Interviewer: The target is the flagellar protein FliT from Psychrosphaera, possibly just one domain of it: MITLDTLKQDFKSALESAEAERIQQVLESFDKTCRLLIEQEDDVNNKKIIIEACLQLQKNWELQIIQLKAKVKGELADIRNNGKKIKKYLTSY

The starting minibinder has 80 residues: SSSSSKRRIKRIIKELAKRIKRAFAALEEDEEEEEDDDDDEEEKRLKKLEKQLTYAIIYLLLTIFIYLMIELIEIEEEED

Structure prediction before any mutation:
């Protein structure tokens, strides 16, 4: 049985790998798990607690994906700048 | 009580719309970057990863976040 704690570890691992397919698979598992936990809970107060926990986790993961995207953008900029430096060096001979 | 809940829901919906609009704008920017045969393998991988991360953000917003908000709104309406 997959729990929210298991998904937290899977998400952390997927982010560290920077593999988009692993990240997407964890998000799909998160979606299914949230729906299952909410649908199985009959008590309104417990259901609200579960929904709010899922919302907080979703918001945190969205922020972390945004941060990874920003890091990737920076790495692309570094590659382009390094390419310009090499080209300039080669043509100066 | 009911009036306060309606204002909170309206504010949440406005913020969600803003986040969705931003995510789609980011996707459009990512798709305007052409993959070129002259790009090295690392650059091609990073461009693809950037786009895939935008898709993941959109997935979170359109499938997971919207579902959770609908469920929360339904519970709060039943309490009122």
């Amino acid at each position: 049985m997959i729990t929210l704690d298991t998904l937290k570890q899977d998400f952390k691992s997927a982010l560290e790998s920077a593999e988009a397919e692993r990240i997407q698979q964890v998000l799909e598992s998160f979606d299914k798990t949230c729906r299952l936990l909410i649908e199985q809970e009959d008590d309104v107060n417990n259901k609200k607690i579960i929904i709010e926990a899922c919302l907080q986790l979703q918001k945190n993961w969205e922020l972390q994906i945004i941060q990874l995207k920003a890091k990737v953008k920076g790495e692309l900029a570094d590659i382009r700048n390094n390419g310009k430096k090499i080209k300039k060096y080669l043509t100066s001979y | 009580s009911s009036s306060s809940s309606k204002r909170r829901i309206k504010r949440i919906i406005k913020e969600l719309a803003k986040r969705i609009k931003r995510a789609f704008a980011a996707l459009e920017e990512d798709e305007e970057e052409e993959e070129d045969d002259d790009d090295d393998e690392e650059e091609k991988r990073l461009k693809k990863l950037e786009k895939q991360l935008t898709y993941a953000i959109i997935y979170l917003l359109l499938t997971i976040f919207i579902y959770l908000m609908i469920e929360l709104i339904e519970i709060e309406e039943e309490e009122d």

Where do they meet?

Designer: The binder's second helix lies along a helical target surface, where nonpolar residues such as Leu27, Phe30, Ile65 and Val72 sit among charged ones such as Asp31, Glu62 and Lys69. The structures are models, so every effect on binding is a prediction, not a measurement.

Interviewer: Take binder mutations S4A, Y59F and E76L. Ser4 makes no steady contact, Tyr59 rests on target Leu27 and Glu28, and Glu76 grazes target Lys48. Do they change predicted binding?

Designer: Yes, they weaken it. Ala4 and Leu76 engage no more than before, while Phe59 loses its contacts. The tyrosine hydroxyl may help seat the ring at this partly polar patch.

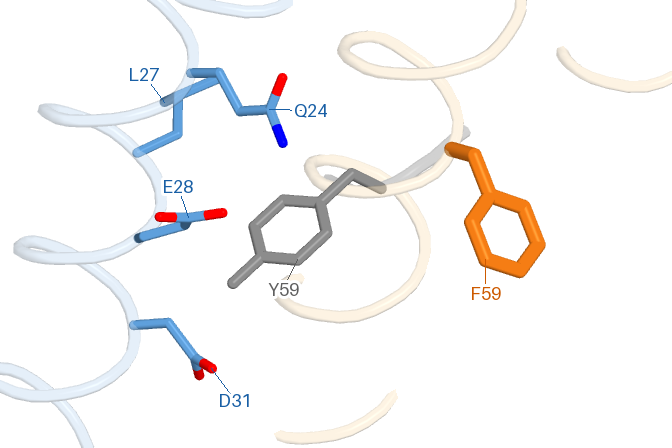
Y59F near target Leu27 and Glu28, with the old side chain gray, the new one orange and target residues blue. Dashes in these pictures mark polar contacts in a single prediction; the text follows the consensus of the predictions, so the two can differ.

Interviewer: Is E50W with F65Y predicted to bind more strongly? Glu50 touches target Lys69, and Phe65 touches target Leu55 and Gln58.

Designer: No, it appears comparable. Trp50 packs against Lys69 and Val72 and hydrogen-bonds to the Lys69 backbone, while Tyr65 keeps the same partners. Binder Asp30 loses its salt bridge to Lys69, perhaps offsetting any benefit.

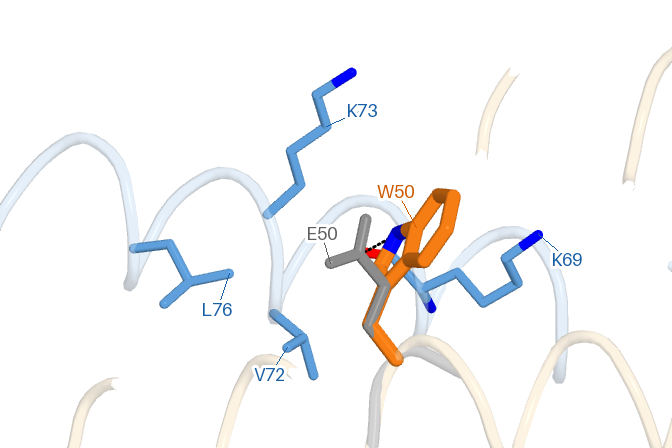
E50W beside target Lys69 and Val72.

Interviewer: Now I70M, E71Q and E76L. Ile70 has no steady partner, Glu71 lies against target Ile38 and Ile51, and Glu76 skims Lys48. Predicted gain, loss or wash?

Designer: A wash. Met70 and Leu76 make no lasting contact. Gln71 touches both isoleucines, suggesting that this packing needs no charge.

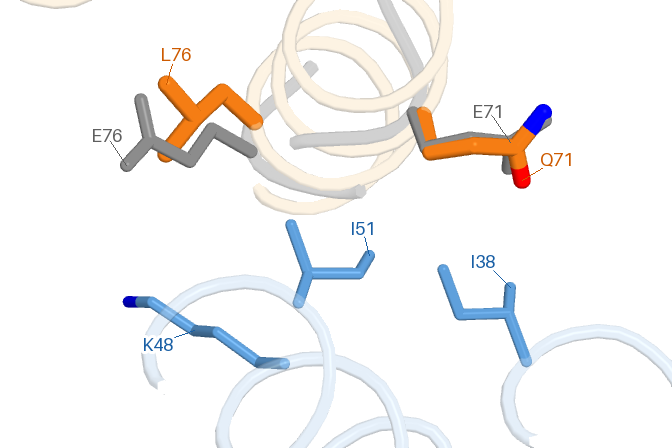
E71Q and E76L with target Ile38, Lys48 and Ile51.

Interviewer: Consider A56S, Y59F and Y67F. Ala56 brushes target Gln24, Leu27 and Ile65, Tyr59 sits on Leu27 and Glu28, and Tyr67 on target Arg35. A modelled improvement or regression?

Designer: A regression. Phe67 adds target Ile38, but Ser56 only grazes Gln24 and Phe59 disengages again. Looser packing around Leu27 may be responsible.

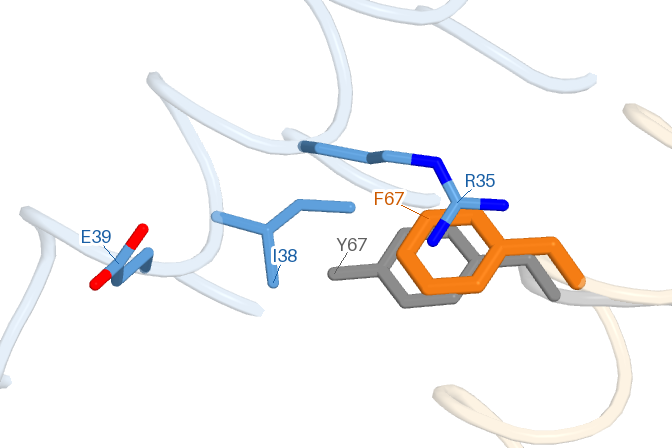
Y67F beside target Arg35 and Ile38.

Interviewer: Do R19E, L49I and I64L reduce predicted binding? Arg19 forms a salt bridge with target Glu62. Leu49 covers target Ala18, Ala20 and Val72, and Ile64 meets target Phe30 and Asp31.

Designer: Yes, sharply. Leu64 adds target Cys34 and Gln58, but Ile49 hardly reaches its partners and Glu19 loses the bridge. Swapping a positive charge for a negative one near Glu62 is plausibly costly.

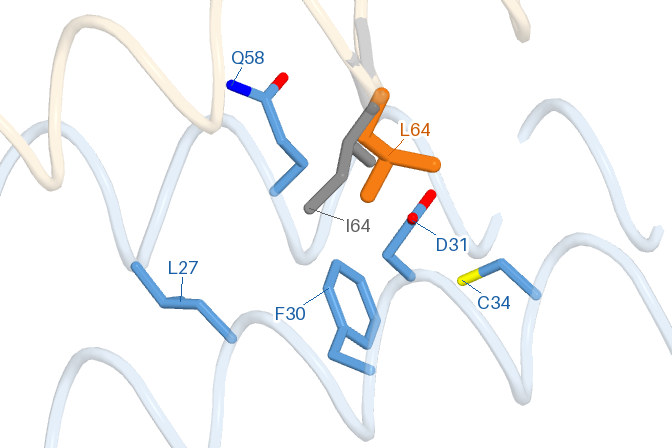
I64L among target Phe30, Asp31, Cys34 and Gln58.

Interviewer: With Ala56 lightly touching target Gln24, Leu27 and Ile65, and Ile64 on Phe30 and Asp31, do A56H and I64V affect predicted binding?

Designer: Yes, they weaken it. His56 finds no steady partner here, while Val64 retains both. The Asp30 bridge goes, as does binder Glu71's contact with Ile38, but the cause is unclear.

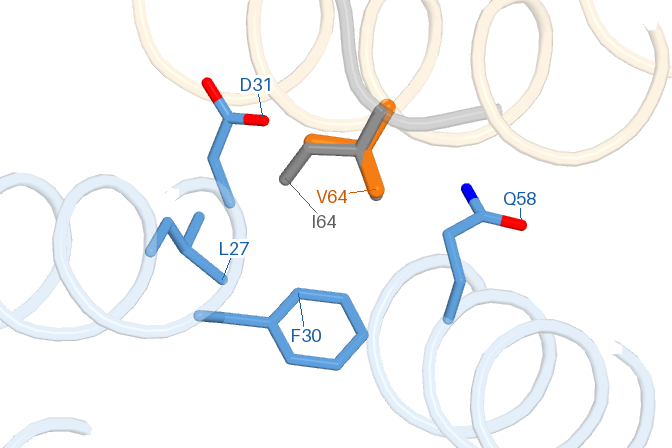
I64V beside target Phe30 and Asp31.

Interviewer: Is Y59F with I64V expected to bind more strongly? The old residues contact target Leu27 and Glu28, and Phe30 and Asp31, respectively.

Designer: No, about equally. This time Phe59 stays seated and adds Asp31, while Val64 adds Gln58. The hydroxyl seems dispensable when the ring stays packed.

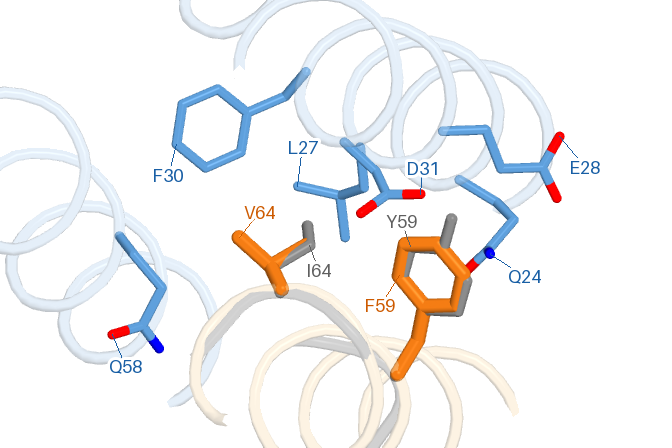
Y59F and I64V with target Leu27, Glu28, Phe30, Asp31 and Gln58.

Interviewer: E50F and T63V replace a glutamate on target Lys69 and a threonine just reaching target Arg35. Computed gain, loss or wash?

Designer: A wash. Phe50 spreads over target Lys69, Val72 and Lys73, while Val63 remains peripheral. As with tryptophan, the ring fits but the Asp30 bridge disappears, a possible trade-off.

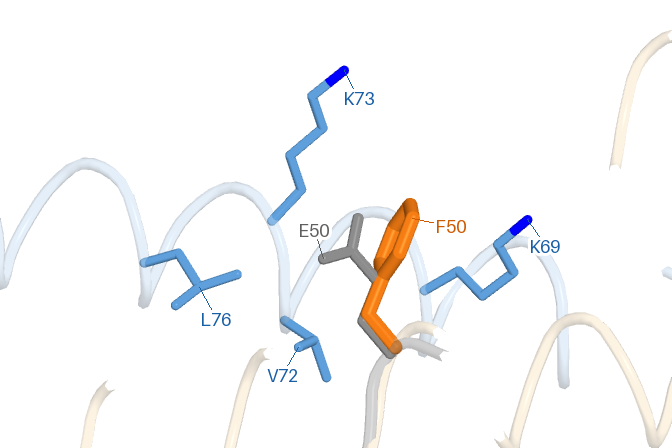
E50F against target Lys69, Val72 and Lys73.

Interviewer: What about L49A, L53M and A56E? Leu49 covers target Ala18, Ala20 and Val72, Leu53 covers target Ile65, Leu68 and Lys69, and Ala56 sits lightly nearby. Better or worse in the model?

Designer: Much worse. Ala49 loses contact, Met53 packs only on Ala20, and Glu56 merely brushes Gln24. The likely cost is dismantling a hydrophobic cluster, though no single mutation can be blamed.

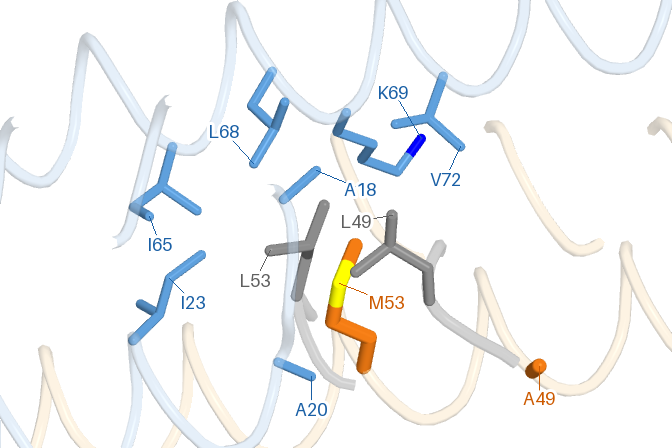
L53M and L49A near target Ala20, Ile65, Leu68 and Val72.

Interviewer: Do I64T and E76V reduce predicted binding? Ile64 packs against target Phe30 and Asp31, and Glu76 grazes Lys48.

Designer: No, they increase it, and this variant becomes the running best. Thr64 preserves the packing and hydrogen-bonds to Asp31, while Val76 has no steady contact. Threonine's methyl and hydroxyl plausibly suit this mixed patch, although neither mutation appears alone.

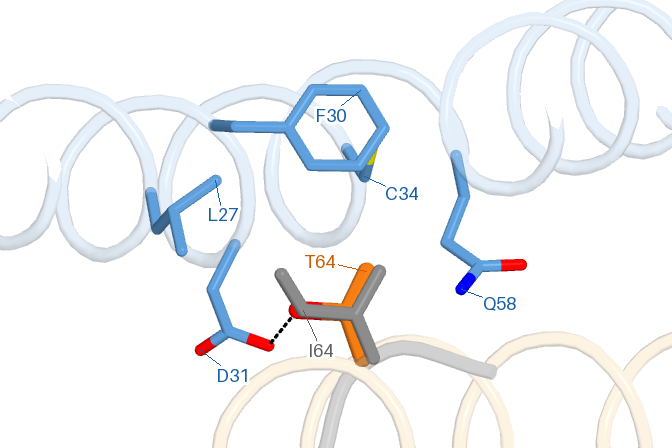
I64T beside target Phe30 and Asp31.

Interviewer: On that new background, do R19L and E33L alter predicted binding? Arg19 pairs with target Glu62, and Glu33, in a loop, skims target Lys73.

Designer: Yes, they weaken it. Leu19 only brushes Glu62, and Leu33 only brushes target Leu76 and Arg80. Leucine cannot replace the salt bridge, which probably matters.

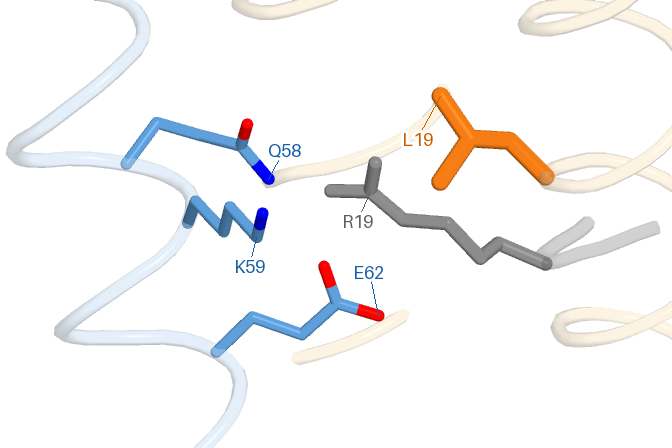
R19L near target Gln58 and Glu62.

Interviewer: Are E41P, E50F and A56H predicted to strengthen binding? Glu41 has no steady partner, Glu50 now touches target Lys69 and Lys73, and Ala56 grazes Gln24, Leu27 and Ile65.

Designer: Yes, and all three join the running best. His56 packs among target Ala20, Ile23, Gln24, Leu27 and Ile65, and hydrogen-bonds to the Ala20 backbone. Phe50 adds Val72, Pro41 makes no steady contact, and binder Arg22, Glu29 and Glu33 gain salt bridges. Filling the space around 56 may help, but histidine made no steady contact earlier, so context appears to matter.

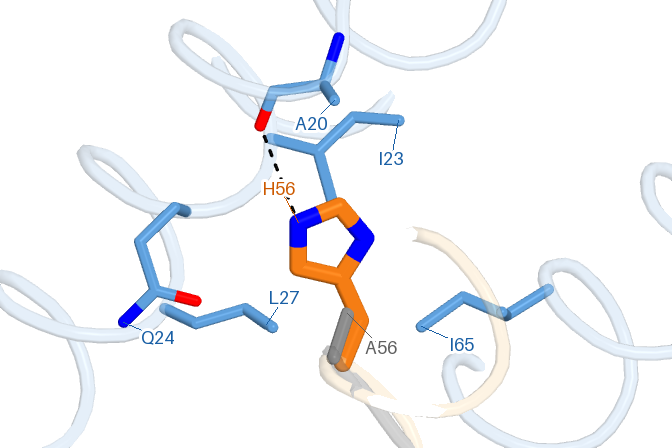
A56H among target Ala20, Ile23, Gln24, Leu27 and Ile65.

Interviewer: Then R19Q, Y59F and T63V. Arg19 now hydrogen-bonds to target Gln58 besides bridging to Glu62. Tyr59 lies on Leu27 and Glu28, and Thr63 skims Asp31 and Arg35. Predicted gain, loss or wash?

Designer: A large loss. Gln19 scarcely reaches Glu62, Phe59 disengages, and Val63 remains marginal. His56 also loses its backbone hydrogen bond, so several supports seem to give way together.

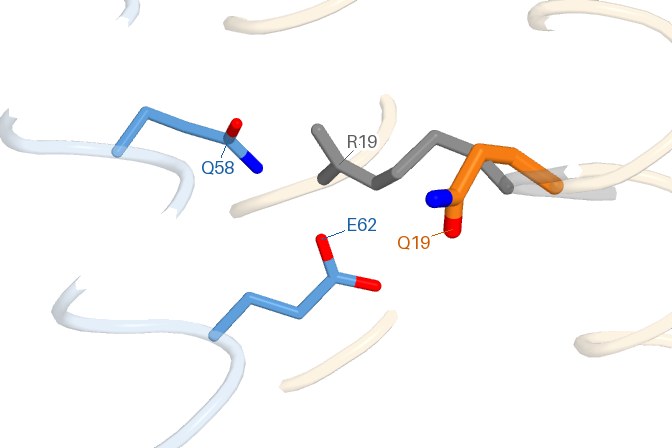
R19Q near target Gln58 and Glu62.

Interviewer: How does S1P with T63V compare with the running best? Ser1 has no steady contact, and Thr63 only grazes target Asp31 and Arg35.

Designer: It is a predicted regression. Both positions touch what they did before, so the contacts offer no explanation.

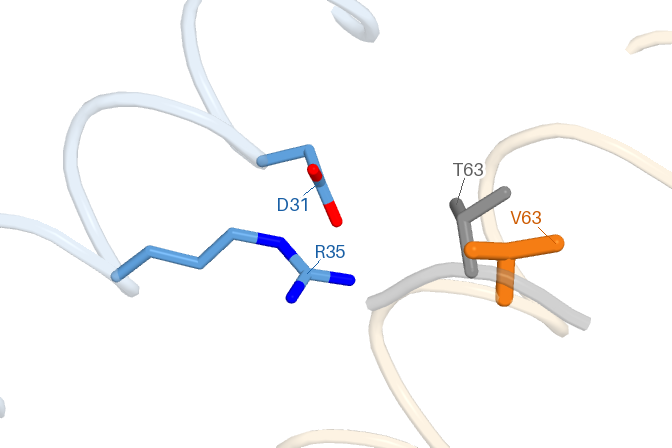
T63V near target Asp31 and Arg35.

Interviewer: Do R19Q, T64V and E71Q reduce modelled binding? Arg19 holds target Gln58 and Glu62, Thr64 packs on Phe30 and hydrogen-bonds to Asp31, and Glu71 touches Ile38 and Ile51.

Designer: Yes, greatly. Gln19 hydrogen-bonds to Glu62 but cannot form a salt bridge. Val64 keeps the packing without the hydrogen bond, and Gln71 keeps its partners. Since E71Q was tolerated earlier, the lost polar interactions at 19 and 64 are likelier causes.

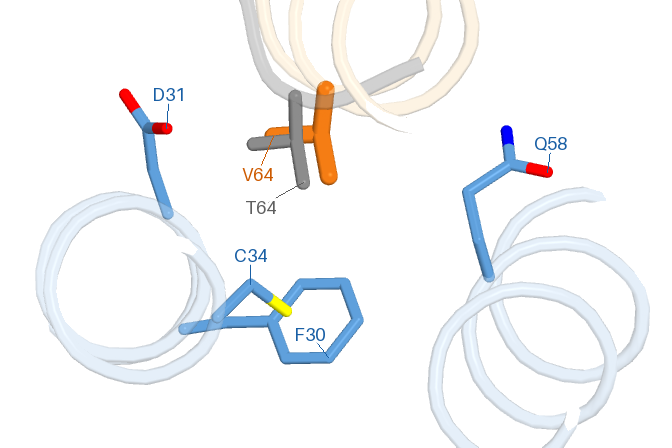
T64V beside target Phe30 and Asp31.

Interviewer: Take R19Q, I20E and R22L. Both arginines bridge to target Glu62, Arg19 also meets Gln58, and Arg22 lies on target Ile66. Ile20 has no steady partner. Any predicted effect?

Designer: Yes, binding is far weaker. Gln19 just brushes target Lys59, and Leu22 loses contact. Glu20 pairs with Lys59 but sits near Glu62, so attraction to that glutamate probably turns into repulsion.

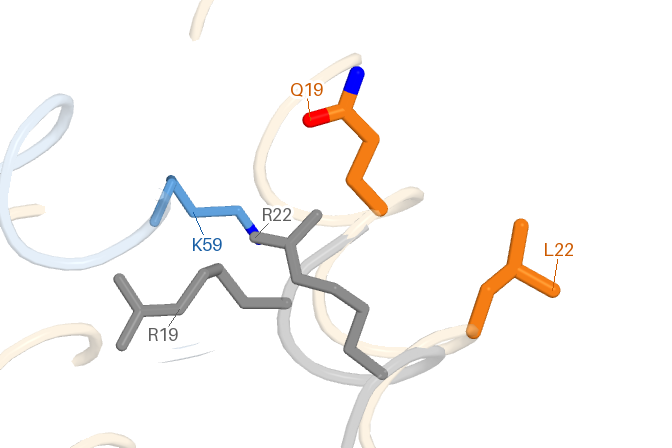
R19Q and R22L near target Lys59, with the old binder superimposed on the new pose.

Interviewer: Is R19Q with L61A expected to bind more strongly? Arg19 engages target Gln58 and Glu62, while Leu61 now has no steady contact.

Designer: No, more weakly. Gln19 barely meets Glu62, and Ala61 barely meets Gln58. The missing arginine is again the likely reason, although it never changes alone.

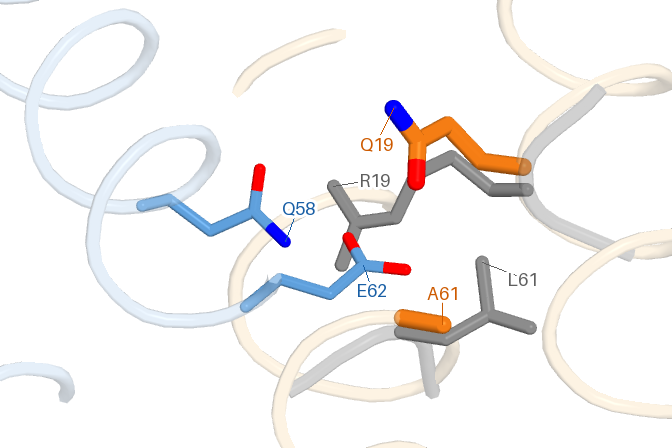
R19Q and L61A near target Gln58 and Glu62.

Interviewer: Which design comes out best overall?

Designer: The one carrying E41P, E50F, A56H, I64T and E76V. It is predicted to bind far better than the start, with a confidently modelled interface: SSSSSKRRIKRIIKELAKRIKRAFAALEEDEEEEEDDDDDPEEKRLKKLFKQLTYHIIYLLLTTFIYLMIELIEIVEEED

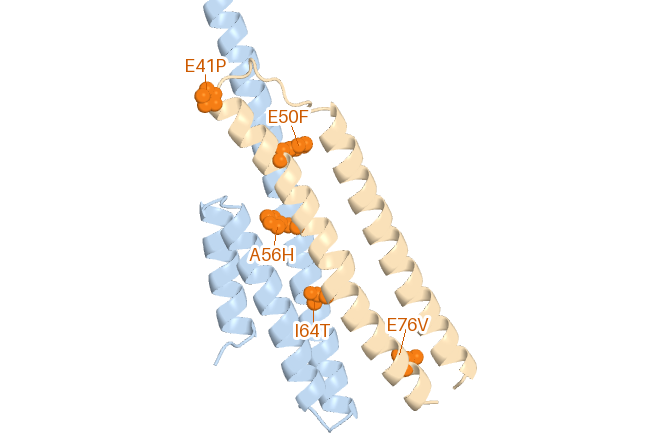
The final complex, with the target pale blue, the binder pale orange and the changed side chains as orange spheres.

Interviewer: So what does this target want from a binder?

Designer: The predictions favor a nonpolar helical face with well-placed polar groups. Binder Leu46, Leu49 and Leu53 cover the region around target Leu68 and Val72, while Leu60, Phe65, Leu68 and Leu72 continue the packing along the helix. Tyr59 rests on target Leu27 and Glu28 more reliably than phenylalanine does.

Position 64 appears to suit a small hydrogen-bond donor facing target Asp31. Histidine at 56 and phenylalanine at 50 fit the best design, though their benefit appears only in one combination. On the binder's first helix, the models favor arginines at 19 and 22 facing target Glu62, and acidic residues at 29, 30 and 32 facing target Lys69 and Lys73.

They argue against replacing Arg19, putting an acid near target Glu62, disturbing the leucines at 49 and 53, or removing the hydroxyl at 64.